Mutations in a nanobody modelled against an ABM domain-containing protein

The target was an ABM domain-containing protein from Sphingobacteriaceae.

Target sequence: MKTVKVTYTVQPSFVEQNKVNVATFINDLKKLNNPNLRYGAFLKEDGKTFVHISSFKNEDVQKVLFELPSFIEFQKQRDNSGLELEPQIETLDHIATTAPTLD

Starting nanobody, numbered sequentially along the chain: QVQLVESGGGSVQPGESLRLSCQASGRISDLNSVAWYRQAPGKQRELVARIFASDVTKYGDSAWGRFTISRDNTRNTVYLQMTSLNVEDTAVYYCNGRERVPGEFDSYDDYWGRGTQVTVSS

All structures, and every gain, loss or lack of change described here, are computational estimates rather than measurements.

The first variant carried E104Y in CDR3, and the modelled interaction became stronger. The binder's Glu104 had offered only a backbone hydrogen bond to target Gln75. Tyr104 kept that bond and laid its ring against target Val4, Val6, Phe66 and Ile89, while the neighbouring binder residue Phe105 shifted toward target Tyr8, His52 and Phe74. An uncharged side chain probably suited this hydrophobic patch better than a carboxylate, which is costly to remove from water. This variant became the running best.

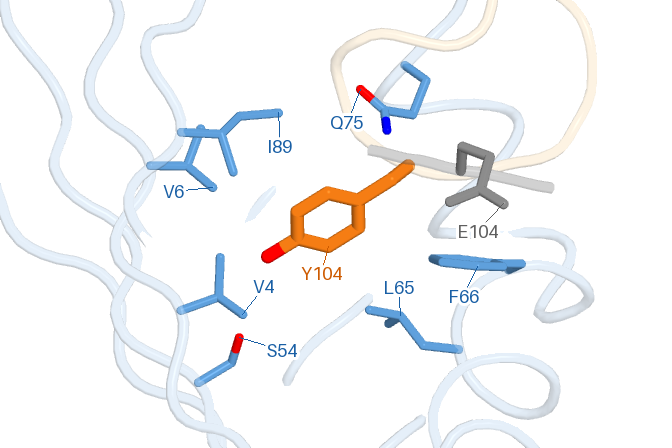
E104Y near target Val4, Val6, Phe66, Gln75 and Ile89, with the old side chain in gray, the new one in orange and target residues in blue. The close-ups each come from a single predicted structure, whose polar contacts are dashed; the discussion ignores those that don't recur across predictions.

With K58R/Y104E, computed binding went down, and the running best was unchanged. In CDR2, Lys58 had hydrogen-bonded to the backbone of target Leu83 and Glu84, whereas Arg58 reached that of Gly82 and Leu83. Restoring Glu104 removed the tyrosine's hydrophobic contacts and returned Phe105 to its earlier place. This reversal could account for the decline, leaving the effect of arginine uncertain.

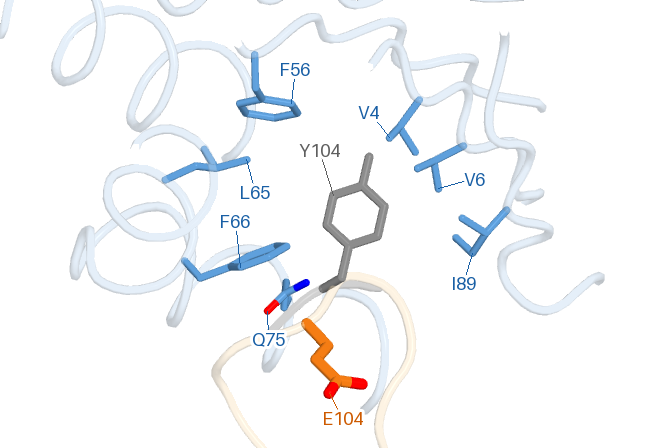
Y104E beside target Val4, Val6, Phe66, Gln75 and Ile89.

S54V/F105Y made the modelled interaction much weaker and was not kept. The binder's Ser54, in CDR2, had hydrogen-bonded to the backbone of target Asn80 and Ser81 at the end of a helix. Val54 still touched both residues but lost the bonds, including the one between main chains. Tyr105 lay against target Val4, Val6, Phe66 and Ile89 and gained a hydrogen bond to Gln62, while Tyr104 lost Val4 and Val6. The broken bonds at position 54 were a plausible cause, although the mutations were not separated.

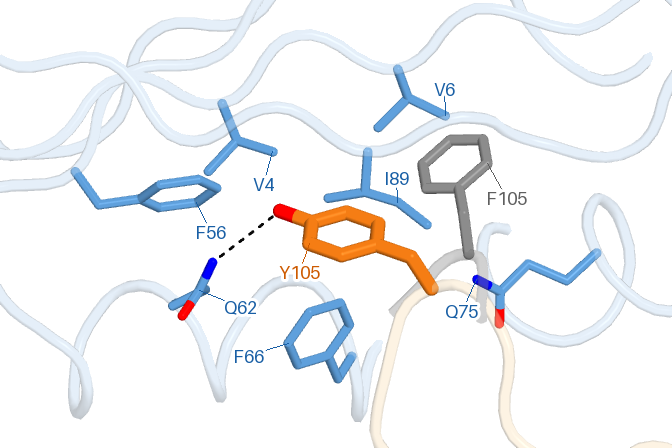
F105Y among target Val4, Val6, Gln62, Phe66 and Ile89.

Computed binding went up with the CDR3 pair R100F/D106S. Arg100 had formed a salt bridge with target Asp79 but also sat near the like-charged Arg78. Phe100 instead rested along the target helix at Ile72, Gln75 and Lys76, and the binder's Pro102 came to touch Ile72. Asp106 had contacted target Ile89, whereas Ser106 met Pro87, and Phe105 took over Val4 from Tyr104. Covering the helix, relieving repulsion and removing an acid from beside a nonpolar residue may each have helped. The pair was carried forward in the new running best.

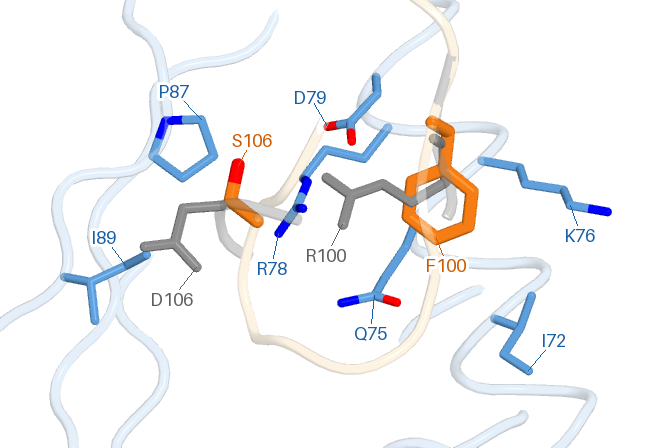
R100F/D106S with target Ile72, Gln75, Lys76, Arg78, Asp79, Pro87 and Ile89.

The variant S54T/F100Y showed a large drop in computed binding and was discarded. Tyr100 retained the helix contacts of phenylalanine and added a hydrogen bond to target Gln75. Thr54 still bonded to the backbone of target Asn80, but lost the main-chain pairing with it and the bond to Ser81. Since threonine also has a hydroxyl, its extra methyl group may have fitted poorly here, though a cost from Tyr100 could not be excluded.

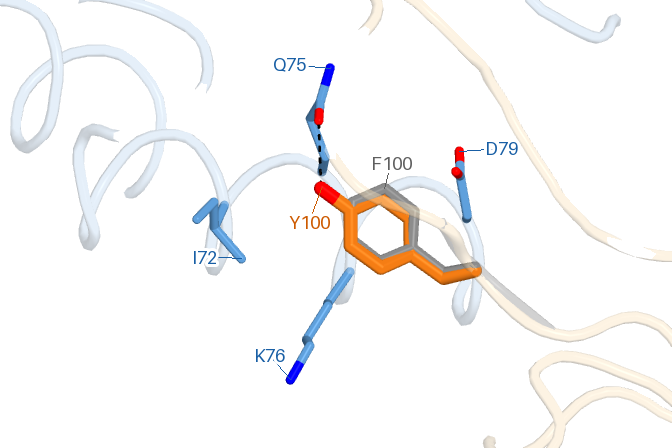
F100Y against target Ile72, Gln75, Lys76 and Asp79.

After S54G/G103S, the modelled interaction was far weaker, and neither mutation was retained. Gly54 preserved the main-chain bond with target Asn80 but had no hydroxyl to engage the backbone there or at Ser81. In CDR3, Gly103 had only grazed target Phe66, while Ser103 made a backbone hydrogen bond to Gln75. Phe100 also slipped off target Ile72. Loss of the hydroxyl at position 54 was again a likely contributor, alongside the shift in CDR3.

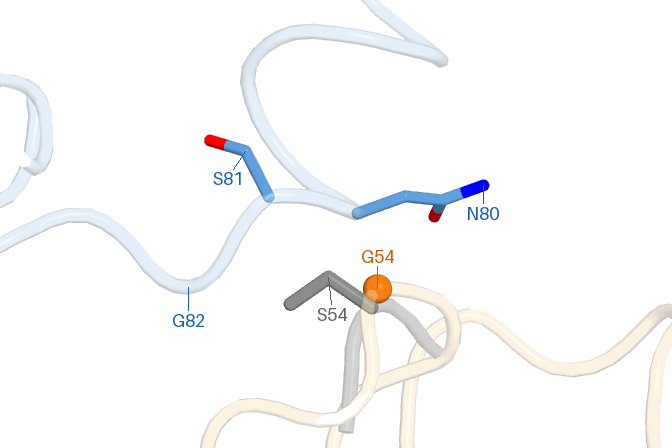
S54G next to target Asn80, Ser81 and Gly82.

The single mutation F105T lowered computed binding and was set aside. Phe105 had occupied a hydrophobic pocket formed by target Val4, Val6, Phe56, Phe66 and Ile89, with its backbone bonded to Gln75 and Arg78. Thr105 kept only the Ile89 contact, and the salt bridge between the binder's Arg98 and target Glu86 was also lost. Threonine was presumably too small and polar to fill the pocket.

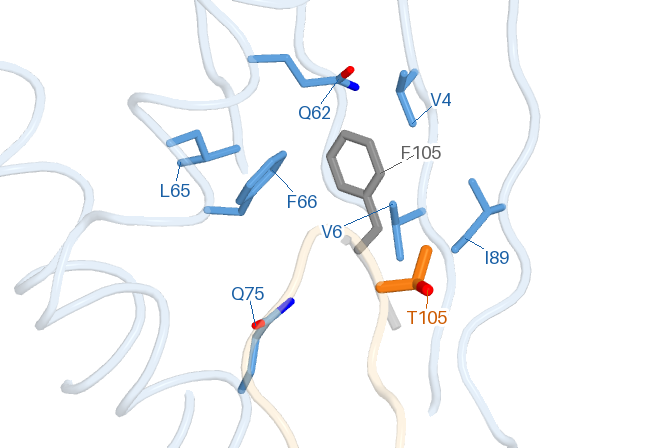
F105T with target Val4, Val6, Phe66, Gln75 and Ile89.

F100Y/F105G weakened the modelled interaction greatly, so the running best stood. Tyr100 hydrogen-bonded to target Gln75 and touched Lys76 and Asp79, but no longer Ile72. Gly105 merely brushed target Gln75, Arg78 and Ile89, and Tyr104 lost its backbone bond to Gln75. Emptying the pocket and loosening the loop probably explained much of the loss, although Tyr100 may have contributed.

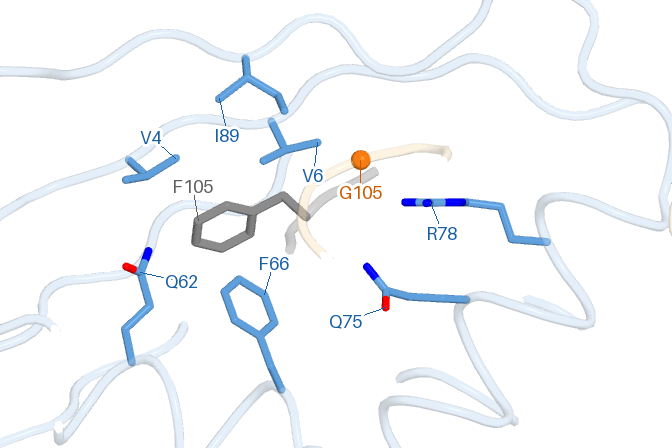
F105G near target Val4, Val6, Phe66, Gln75, Arg78 and Ile89.

For V56G/F100R, computed binding fell sharply, and the variant was dropped. Val56 in CDR2 had touched target Gln11 and Gly82, and Phe100 had covered Ile72, Gln75 and Lys76. The variant could not be placed reliably on the target, so its contacts offered no explanation. Arginine had been compatible with a defined complex in the starting design, which cast some suspicion on the loss of valine.

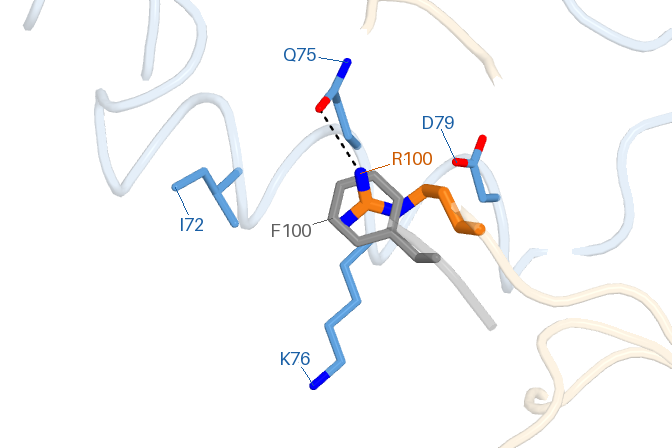
F100R beside target Ile72, Gln75, Lys76 and Asp79.

The CDR3 pair R98L/P102I gave a much weaker modelled interaction and was not adopted. Arg98 had supplied the salt bridge to target Glu86, and Pro102 had rested on Ile72. The binding geometry was too uncertain to assign new contacts. Leucine cannot form a salt bridge and isoleucine lacks proline's backbone restraint, so either mutation might have been responsible.

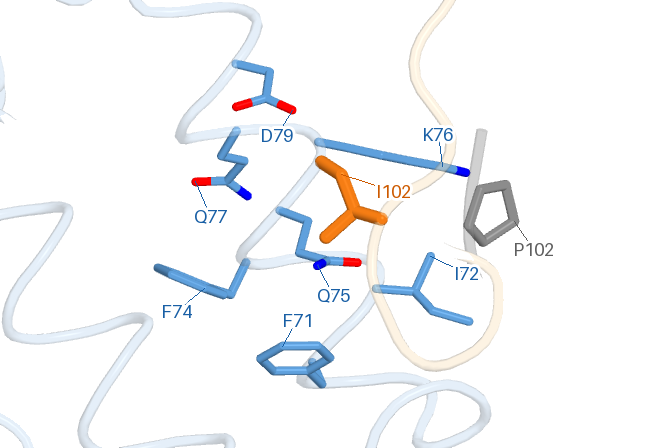
P102I, with the variant overlaid on the earlier design's pose, near target Phe71, Ile72, Gln75 and Lys76.

S106W/Y108R left computed binding about the same, and the running best was retained. Trp106 extended the serine's contact with target Pro87 to Glu86, while neither tyrosine nor arginine at binder position 108 touched the target consistently. These CDR3 positions appeared to be tolerant ones at the rim of the interface.

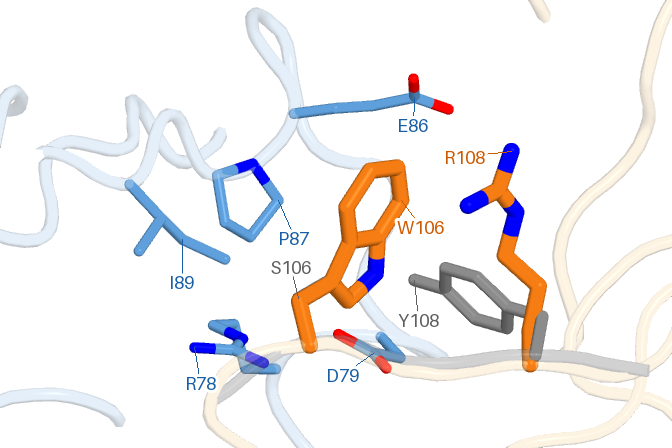
S106W/Y108R near target Arg78, Asp79, Glu86 and Pro87.

With Y104Q, the modelled interaction was essentially unchanged, and the mutation was not carried forward. Gln104 gave up the ring's contacts with target Phe66 and Ile89 but kept the backbone bond to Gln75, while Phe105 gained Leu65. The ring was therefore dispensable in this background, suggesting that the earlier benefit of E104Y came partly from removing a negative charge.

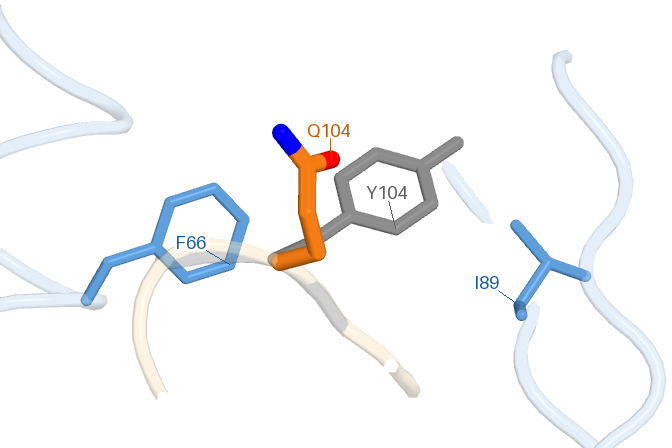
Y104Q beside target Phe66 and Ile89.

Computed binding went down steeply with S54A/F100A, which was rejected. Ala54 kept the main-chain bond with target Asn80 and a contact with Ser81, but lacked serine's side-chain hydrogen bonds. Ala100 lost the helix contacts and only skimmed target Asp79, and Pro102 left Ile72. Both sites lost interactions, so the decline could not be assigned to one.

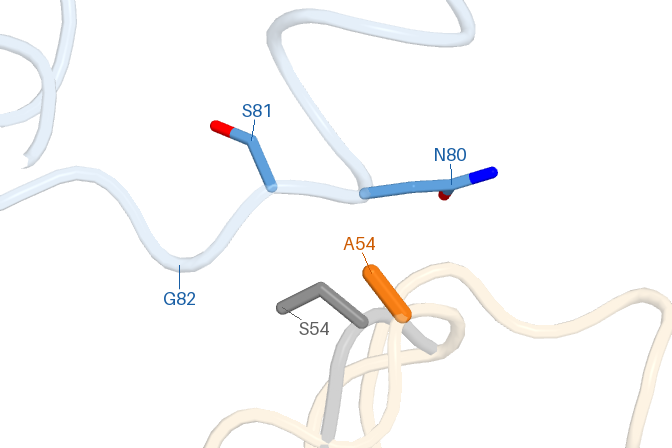
S54A next to target Asn80, Ser81 and Gly82.

Introducing F105V made the modelled interaction weaker, and the running best remained in place. Val105 kept the backbone bonds to target Gln75 and Arg78 and touched Val6, Pro87 and Ile89, but did not reach Val4, Phe56 or Phe66. Hydrophobic character alone seemed insufficient for this pocket without the reach of a larger side chain.

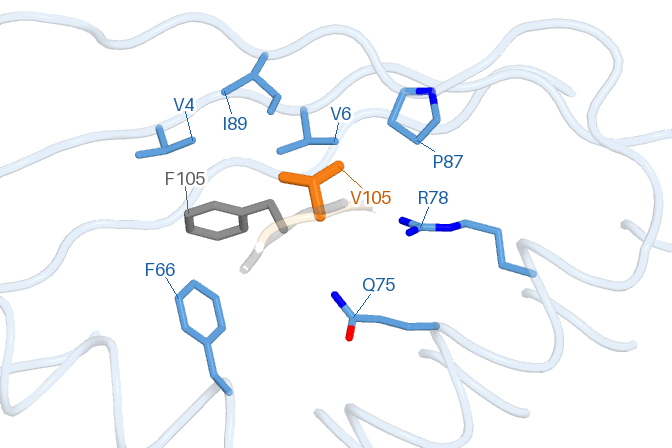
F105V among target Val4, Val6, Phe66, Pro87 and Ile89.

Y104S/Y108K reduced computed binding and was not kept. Ser104 retained the backbone bond to target Gln75 but lost Phe66 and Ile89, and Lys108 made only a glancing contact with Glu86. The binder's Lys58 and Phe105 also lost their bonds to target Leu83 and Arg78, respectively. Because glutamine had shed the same ring contacts without penalty, these wider shifts may have mattered more.

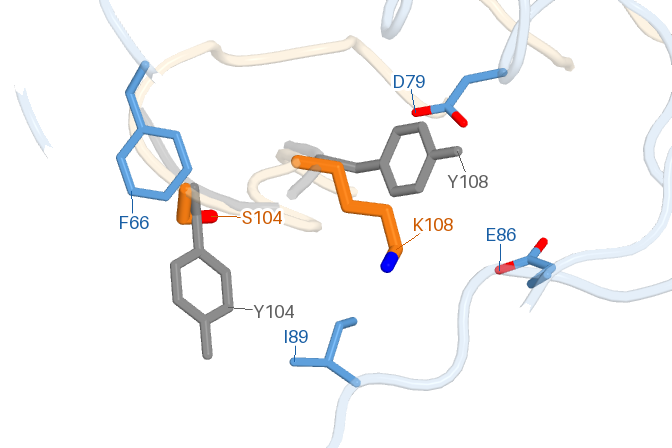
Y104S/Y108K with target Phe66, Asp79, Glu86 and Ile89.

G103L had no appreciable effect on the modelled interaction, leaving the running best as it was. Like glycine, Leu103 made only marginal contact with target Phe66, so its added bulk apparently found little surface to bury.

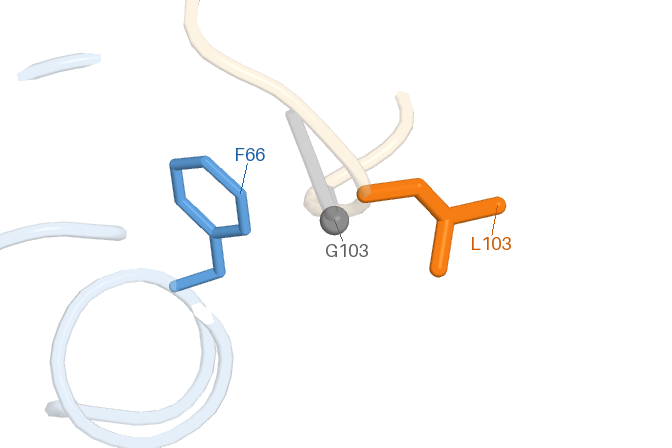
G103L near target Phe66.

With K58I alone, computed binding went far down, and the mutation was discarded. Lys58 had hydrogen-bonded to the backbone of target Leu83, whereas Ile58 made no persistent contact. This target loop, with its exposed backbone and acidic Glu84, probably suited a long, positively charged hydrogen-bond donor.

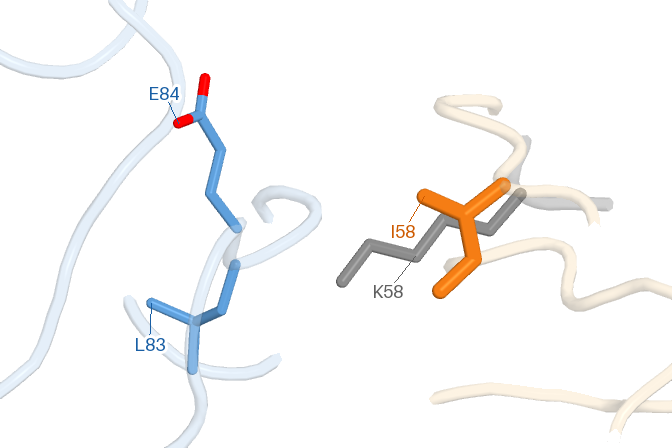
K58I beside target Leu83 and Glu84.

N32Y/F105Y strengthened the modelled interaction and became the running best. In CDR1, Tyr32 exchanged the asparagine's hydrogen bond to target Asn80 for packing against it, while still touching Asp79. Tyr105 lost target Phe56 but kept the other pocket contacts and both backbone bonds, and added a hydrogen bond to Gln62. Lys58 also regained its bond to the backbone of target Glu84. Neither mutation could be credited alone, but the result suggested that Val54 had been the main liability in S54V/F105Y.

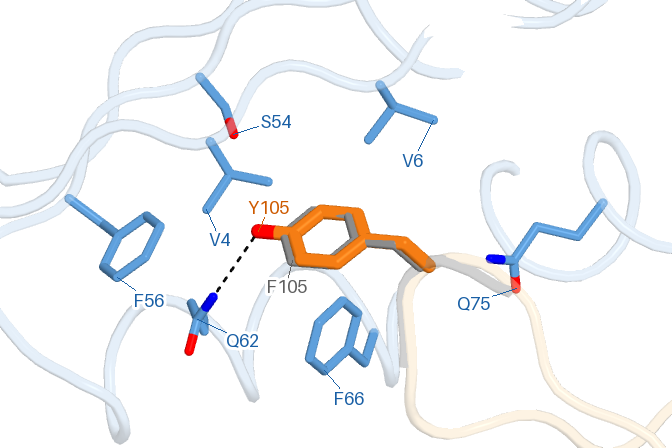
F105Y among target Val4, Val6, Phe56, Gln62, Phe66 and Gln75.

The overall best design thus carried N32Y/R100F/E104Y/F105Y/D106S. Its computed binding was far above that of the starting nanobody, and its interface was predicted with confidence.

Final sequence: QVQLVESGGGSVQPGESLRLSCQASGRISDLYSVAWYRQAPGKQRELVARIFASDVTKYGDSAWGRFTISRDNTRNTVYLQMTSLNVEDTAVYYCNGREFVPGYYSSYDDYWGRGTQVTVSS

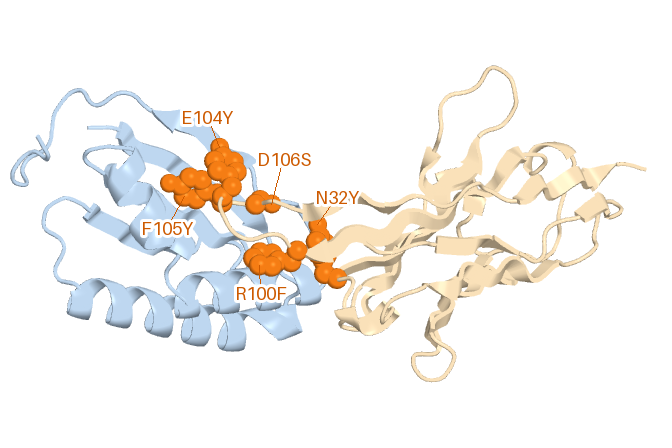
The whole final complex, with the target in pale blue, the binder in pale orange and side chains that differ from the start as orange spheres.

The predictions favored an aromatic side chain at binder position 105, filling the target pocket of Val4, Val6, Phe66 and Ile89, with tyrosine also able to reach Gln62. In CDR2 they favored Ser54 and Lys58 as hydrogen-bond donors to the target backbone from Asn80 to Glu84. The best design also placed Phe100 along the target helix at Ile72, Gln75 and Lys76, and Tyr32 against Asp79 and Asn80, although neither was tested alone. Position 104 did well with tyrosine or glutamine, while positions 103, 106 and 108 accepted some bulky or charged replacements without gain.

The predictions disfavored small side chains at binder position 105, glutamate at 104 and isoleucine at 58. Every variant that replaced Ser54 had much weaker computed binding, though each carried a second mutation. With the same caveat, the models supported keeping the binder's Val56 against target Gln11 and Gly82, Pro102 against Ile72, and Arg98 paired with Glu86.